Nanobody recognition of a sigma factor domain protein

The target is an RNA polymerase sigma factor 70 region 4 type 2 domain-containing protein from Bacteroidota.

Target sequence: MTLQNVIEERALLKEFQSGDRIAFERIFRLYNTSLIFFATRLMASFEQVDPQEIVMDVFLKLHDKRTDFTTLSSIKAFLYISVKNSCLNAIEKEKVRLRRFDTYILDFDEAEQNVLSKIIQAEVLQELYAAIELLPEPYRIVMQKIIDGKSAKEISQELDIPVSTVNTQKSRAISLLKNNLSGAGIALLLLYF

Starting nanobody, numbered sequentially along the chain: DVQLVESGGGLVQAGGSLRLSCAASGFTFSSSIMYWGRQAPGKGREWVSGIIVGFGPTAYASSVKGRFTISRDNAKNTLYLQMNNLKPEDTALYYCVKKDYTSSGNSGDYNTKKYWGQGTQVTVSS

Predicted structure:
Amino acid sequence: MTLQNVIEERALLKEFQSGDRIAFERIFRLYNTSLIFFATRLMASFEQVDPQEIVMDVFLKLHDKRTDFTTLSSIKAFLYISVKNSCLNAIEKEKVRLRRFDTYILDFDEAEQNVLSKIIQAEVLQELYAAIELLPEPYRIVMQKIIDGKSAKEISQELDIPVSTVNTQKSRAISLLKNNLSGAGIALLLLYF
Amino acid sequence: DVQLVESGGGLVQAGGSLRLSCAASGFTFSSSIMYWGRQAPGKGREWVSGIIVGFGPTAYASSVKGRFTISRDNAKNTLYLQMNNLKPEDTALYYCVKKDYTSSGNSGDYNTKKYWGQGTQVTVSS
């Protein structure tokens, strides 16, 4: 991290902690798309709750706790953990509601939710992101854009390469990542991708 | 007391536009998250759009993105939904929602108490 980047992060965080609207919007723009992608993957075929509603709720909770955060890393960890918890709670609440209407649901049980909770801990997220940062190009940039929530088509356009090349690089990157991740990290990788 | 009163619904032909309003009172409007939801006949409630009122960030359900615009006027404590290029499947009772995030404290608690308006009917004819 360069001295300029450290100074810019400190200034952003100082304004954010004070409740500044522009600082909040900048943090929202940094993470909103990747959080929606994350929530969408967790909620997969569960259509009763929109992932964007969950993510917006989490940003308000971030604002309420703003003075607790002195680094972007701690903000990111809070956001992902909070989105995870909200997604799992929403799924469980909707399963209970749907059972009251005599509707059959196969998606999740308590044991599966406990496994997902262990997989999606801040430490495992950090492990995955660190492994991605260690990838050689072109795999690192492709995987970073996927984590940011970009489609293969969007990545193809941004990098000026065919969609088929993006997909090949993704597959190769996943293979390389599996060699450098714990079991929980591999499970998170497979949930993401 | 929290009060939410929707207006601006009506009958419109497919491709038309409507602007919904939600007059809010009984809470600090500028420090809240507010949503538009809808309920079609015989269906469950569907989240449509949300805004972090004091800060401006917005989000949209994929079914309405690009056609609907959420906004607010903080001076009038009023939430808006501009609905363009309306389709028959947009026919529903539209309502605004205020979430209560006071003293909850629970990170990731999706189930914070909600306050609902009575709704305004939107009917889109083919």

Every structure and binding outcome here is computed, and none comes from measurement.

Variant 1. The swap S107N falls in the binder's CDR3, where serine only grazes target K61 and N85. It is predicted to leave affinity about as it is, and the starting design remains the baseline. N107 forms a backbone hydrogen bond with target N89, but one small polar residue seems to serve about as well as another here.

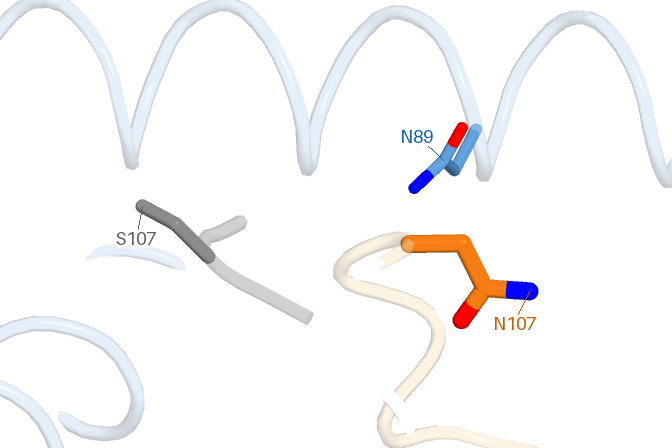
S107N near target N89, with the old binder laid onto the new pose, the old side chain in gray, the new one in orange and target residues in blue. Each close-up shows one of several predicted models, with close polar atoms joined by dashes; only those that persist from model to model count as bonds in the text.

Variant 2. D109E lengthens a CDR3 acid that has only slight contact with target K61. The modelled variant associates about as readily as the baseline, and the swap is dropped. Glutamate keeps the same charge and the same marginal contact, so its extra reach apparently gains nothing.

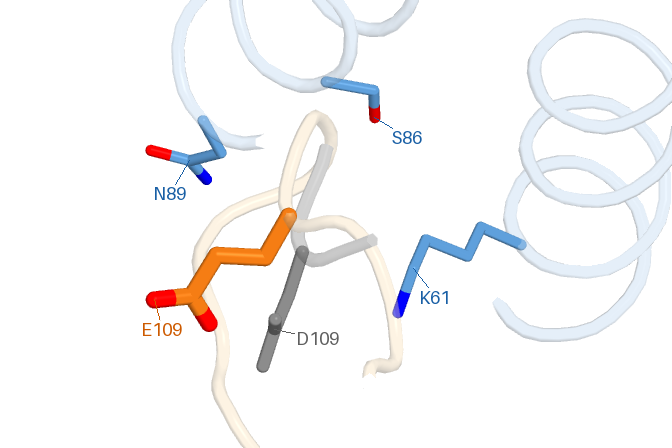
D109E with target K61, S86 and N89.

Variant 3. F55V and P57V change CDR2, where F55 lies against target R21, F24 and H63, and P57 against target F24, E25 and F28. The pair is expected to strengthen the complex, and it becomes the baseline. V55 retains R21 and F24, while V57 retains F24 and F28. Nearby, binder I33 gains target M56, and binder I52 gains target F59 and L60. Compact branched side chains may let the loop settle closer to this hydrophobic patch, although neither swap can be credited separately.

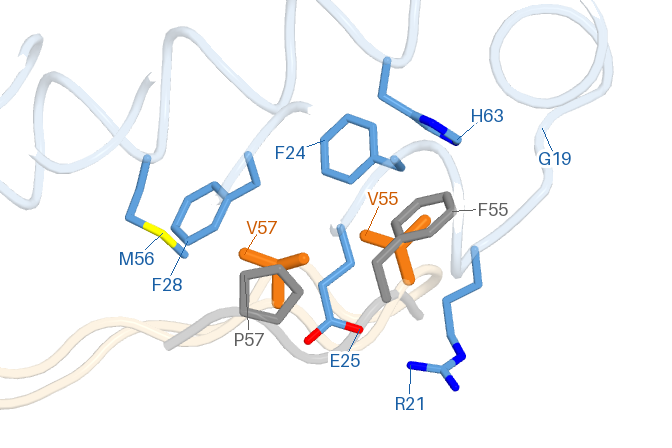
F55V and P57V among target G19, R21, F24, E25, F28, M56 and H63.

Variant 4. G54P replaces a CDR2 glycine that has no lasting contact with the target. Predicted affinity improves greatly, and the swap is carried forward. P54 packs against target H63 and makes a backbone hydrogen bond with target R21, while binder V55 also reaches H63. Proline restricts a backbone that glycine leaves flexible, so it probably holds the loop in a suitable shape while adding nonpolar surface.

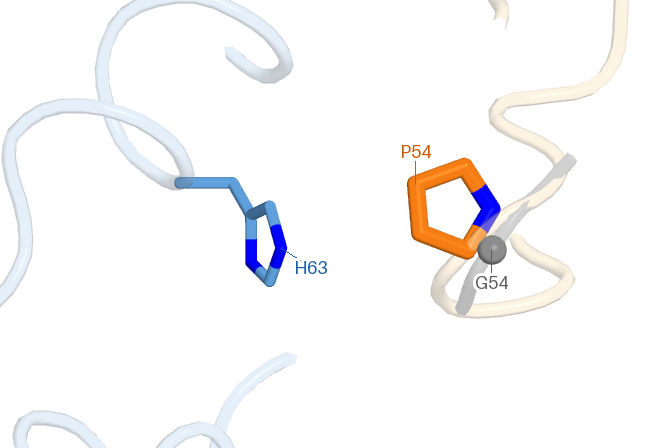
G54P beside target H63.

Variant 5. V55Q and S107E alter two binder loops. V55 rests on target F24 and H63, whereas S107 lightly brushes target K61, F78, S82 and N85. The variant is predicted to associate far less readily than the baseline and is set aside. Q55 keeps both neighbors and hydrogen-bonds to H63, and E107 meets target I81 and S82, with a backbone hydrogen bond to N85. Binder I52, however, loses target L60. The cost of burying polar groups may outweigh the new bonds, but either swap could be responsible.

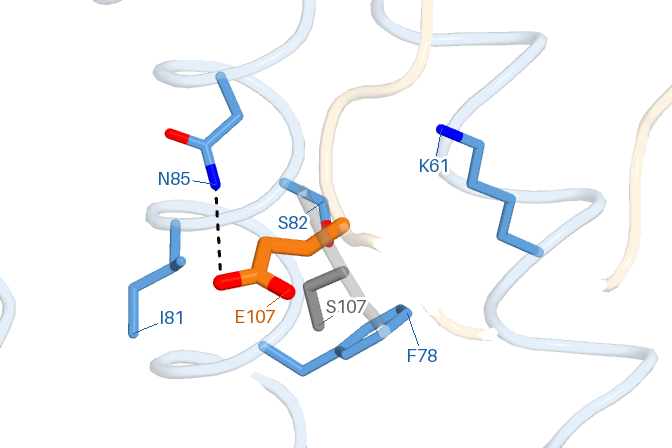
S107E with target K61, F78, I81, S82 and N85.

Variant 6. V55F and V57A enlarge the binder valine on target F24 and H63 and shorten the one on target F24 and F28. They are expected to weaken the complex greatly, so both valines stay. F55 adds target R21 to its contacts, but A57 touches only F28, and binder I52 loses target F59. A bulky ring may prop the loop away while alanine leaves space unfilled, though the two effects cannot be separated.

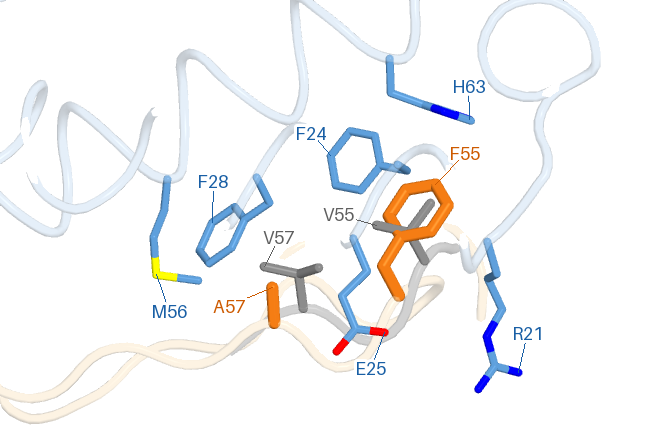
V55F and V57A among target R21, F24, E25, F28, M56 and H63.

Variant 7. I33V trims a CDR1 residue that sits on target M56 and L60, and G50L adds bulk at a CDR2 glycine that scarcely reaches M56. Predicted affinity falls sharply, and neither swap is kept. The model finds no reliable arrangement of the two proteins, so there are no new contacts to interpret. Lost packing at 33, a poor fit of leucine at 50, or both could account for this.

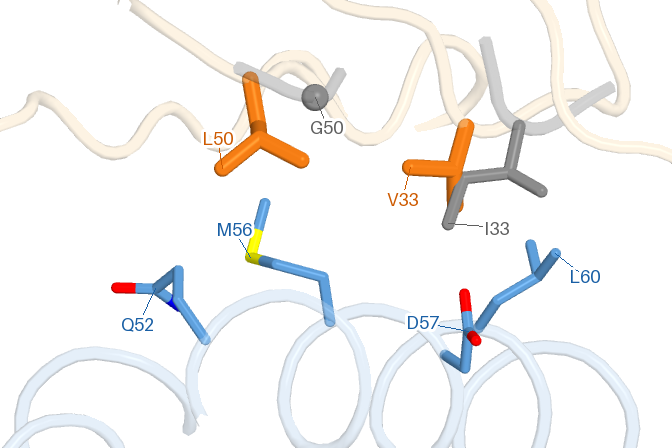
I33V and G50L with target Q52, M56, D57 and L60.

Variant 8. S103P changes a CDR3 serine in glancing contact with target K65. The modelled variant associates about as readily as the baseline, which stands. P103 has no persistent target contact. Unlike the proline at binder position 54, it finds no surface to rest on, which may explain why it brings no benefit.

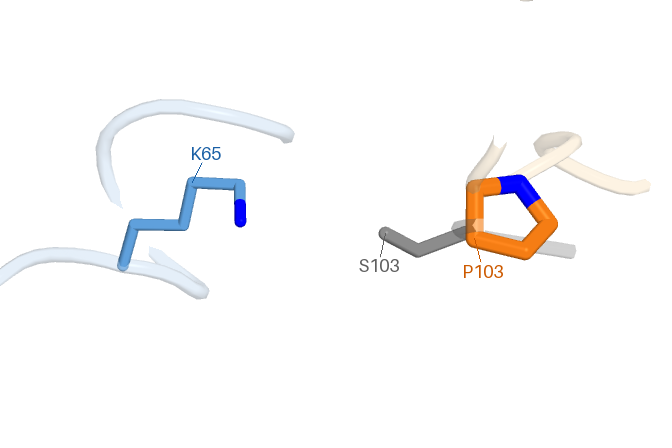
S103P with target K65.

Variant 9. Y101S and N106Y remove one CDR3 tyrosine and introduce another. Y101 lies on target L60 and K61 and hydrogen-bonds to D64, while N106 hardly touches K61. The pair is expected to leave the strength of the complex roughly unchanged and is not adopted. S101 only skims L60 and D64, but Y106 packs against target F78 and I81 and forms a backbone hydrogen bond with N85. Binder Y35 and G108 gain hydrogen bonds with target E53 and N89, respectively, and binder Y110 reaches target A90. These gains may offset the loss at 101.

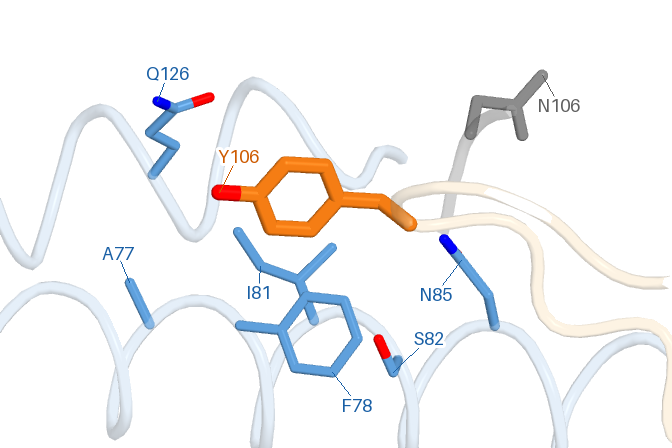
N106Y with target A77, F78, I81, S82, N85 and Q126, the old binder laid onto the new pose.

Variant 10. P54F and T58S both lie in CDR2. P54 contacts target H63 and makes the backbone hydrogen bond with R21, and T58 is at the fringe of target F28 and M56. The swaps weaken predicted affinity and are discarded. F54 lies on target F24 and H63 without the R21 bond, and S58 just grazes M56. Binder V55 trades H63 for R21 and binder A59 gains target Q52, but binder I52 loses both F59 and L60. The larger ring plausibly disturbs the fit of the loop, though T58S may contribute.

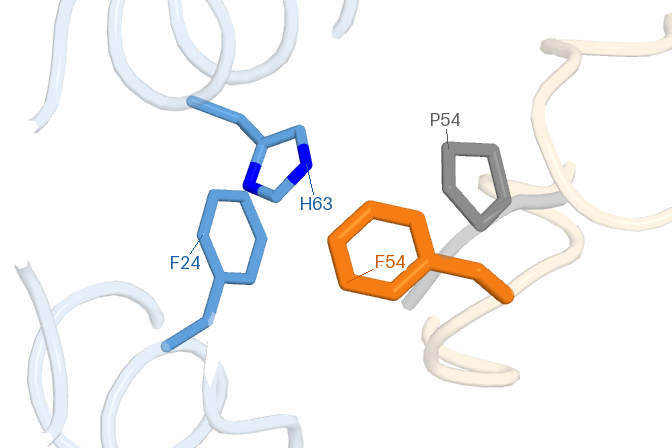
P54F with target F24 and H63.

Variant 11. V55A shortens the binder side chain that spans target F24 and H63. This variant is predicted to associate far less readily than the baseline, so valine is retained. A55 keeps F24 but no longer reaches H63, and a new contact between binder Y110 and target S86 does not compensate. This single swap shows that valine's two methyl groups matter. Alongside the phenylalanine and glutamine variants, it suggests a site suited to a nonpolar side chain of intermediate size.

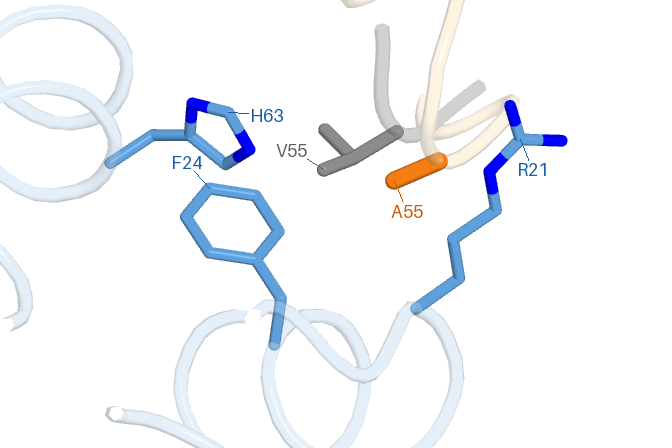
V55A with target R21, F24 and H63.

Variant 12. P54S replaces the binder proline that rests on target H63 and bonds through the backbone to R21. It is expected to weaken the complex, and proline stays. S54 preserves the R21 hydrogen bond and binder V55 gains contact with R21, but position 54 no longer packs against H63. The bond alone is apparently insufficient. Glycine, phenylalanine and serine all lack proline's backbone constraint, which points to loop shape and compact packing together as its likely advantage.

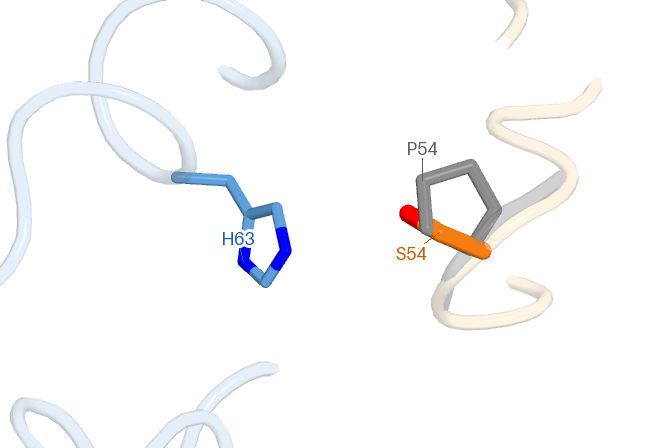
P54S beside target H63.

Variant 13. S31R changes a CDR1 serine with no regular target contact, and G50I replaces the CDR2 glycine at the edge of target M56. Predicted affinity improves, and both swaps enter the baseline. R31 only brushes target L60 and D64, whereas I50 packs against target E53 and M56. Binder I33 gains target D57, P54 gains target L60, and W47 hydrogen-bonds to target D50. In exchange, binder Y35, Y60 and K99 lose polar links to target D57, Q52 and E53, respectively. Filling the space beside M56 is a plausible cause, but arginine near acidic D64 may also help. Position 50 can evidently accept bulk, at least as isoleucine with I33 intact.

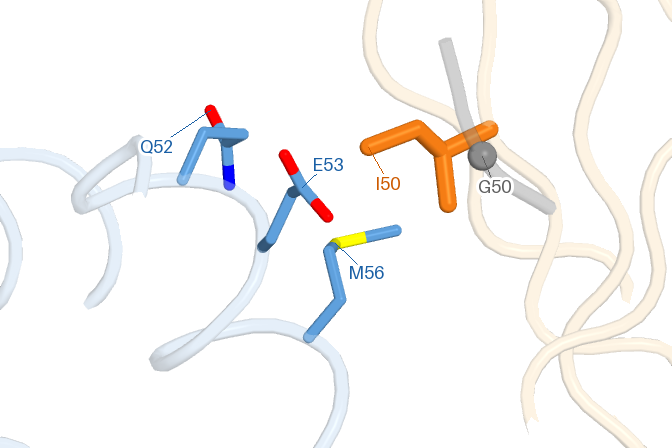
G50I with target Q52, E53 and M56.

Variant 14. I33S puts a small polar residue in place of the binder isoleucine covering target M56, D57 and L60. The modelled variant associates far less readily than the baseline and is rejected. No dependable binding geometry emerges. Both variants that shrink position 33 end this way, and here the swap is alone, so isoleucine probably serves as a central hydrophobic anchor.

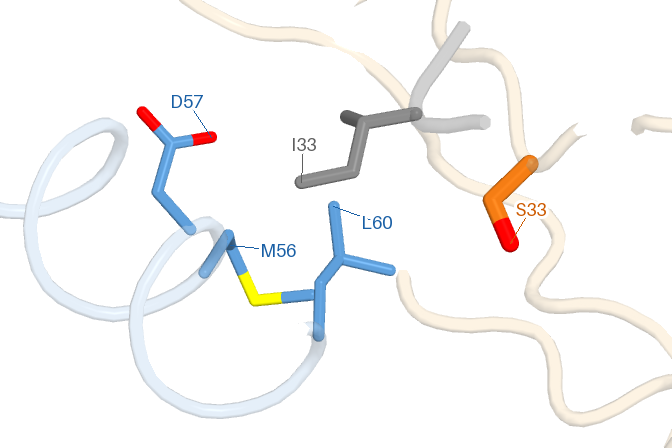
I33S with target M56, D57 and L60.

Variant 15. F29S in CDR1 and S103P in CDR3 replace binder residues that make no sustained target contact. The pair is expected to weaken the complex, and the baseline holds. Neither new residue engages the target, yet the binder shifts. Binder R31, T58 and K99 gain interactions with target D64, R29 and E53, respectively, while I33 loses target L60, Y35 loses its packing on E53, and P54 loses the R21 bond. S103P was neutral on an earlier baseline, which casts suspicion on F29S. A phenylalanine here often supports CDR1 from inside the fold, so the effect may be indirect.

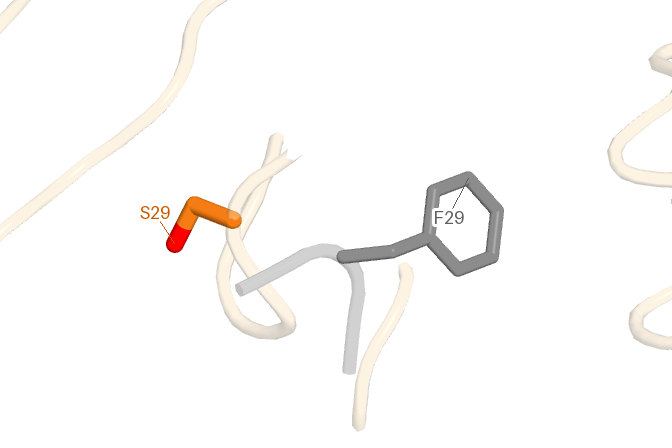
F29S, with no target residue close enough to be drawn.

The best design overall is variant 13, carrying S31R, G50I, G54P, F55V and P57V. It is predicted to bind far better than the starting nanobody, although its modelled interface is only moderately certain.

Final sequence: DVQLVESGGGLVQAGGSLRLSCAASGFTFSRSIMYWGRQAPGKGREWVSIIIVPVGVTAYASSVKGRFTISRDNAKNTLYLQMNNLKPEDTALYYCVKKDYTSSGNSGDYNTKKYWGQGTQVTVSS

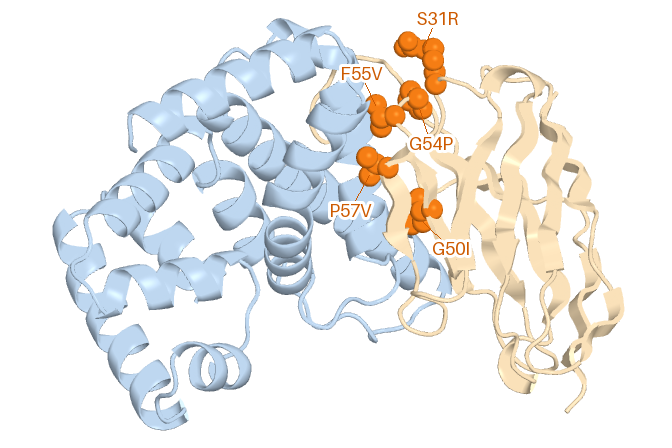
The whole final complex, with the target in pale blue, the binder in pale orange and side chains that differ from the start as orange spheres.

Against this target, the predictions favor close nonpolar packing on the helical surface formed by F24, F28, M56, F59, L60 and H63. On the binder, they favor isoleucine at 33 over M56 and L60, proline at 54 against H63, and valine at 55 between F24 and H63. Valine at 57 and isoleucine at 50 also fit, though each arrived with a partner swap. Binder I52 is never varied, but it loses contact with F59 or L60 in several variants predicted to be weaker.

Around this core, the final model pairs binder K99 and K114 with target D57 and E53, and places the aromatic residues Y35, W47, Y101 and Y110 against the target. Of these, only Y101 is varied, and its loss is tolerated alongside N106Y. Modest changes at binder 103, 107 and 109 make little predicted difference. The predictions argue against shrinking 33 or 55 and against replacing P54, and less firmly against bulky or polar residues at 55, alanine at 57 and loss of F29. Added hydrogen bonds appear to be a poor trade when they come at the expense of the hydrophobic fit.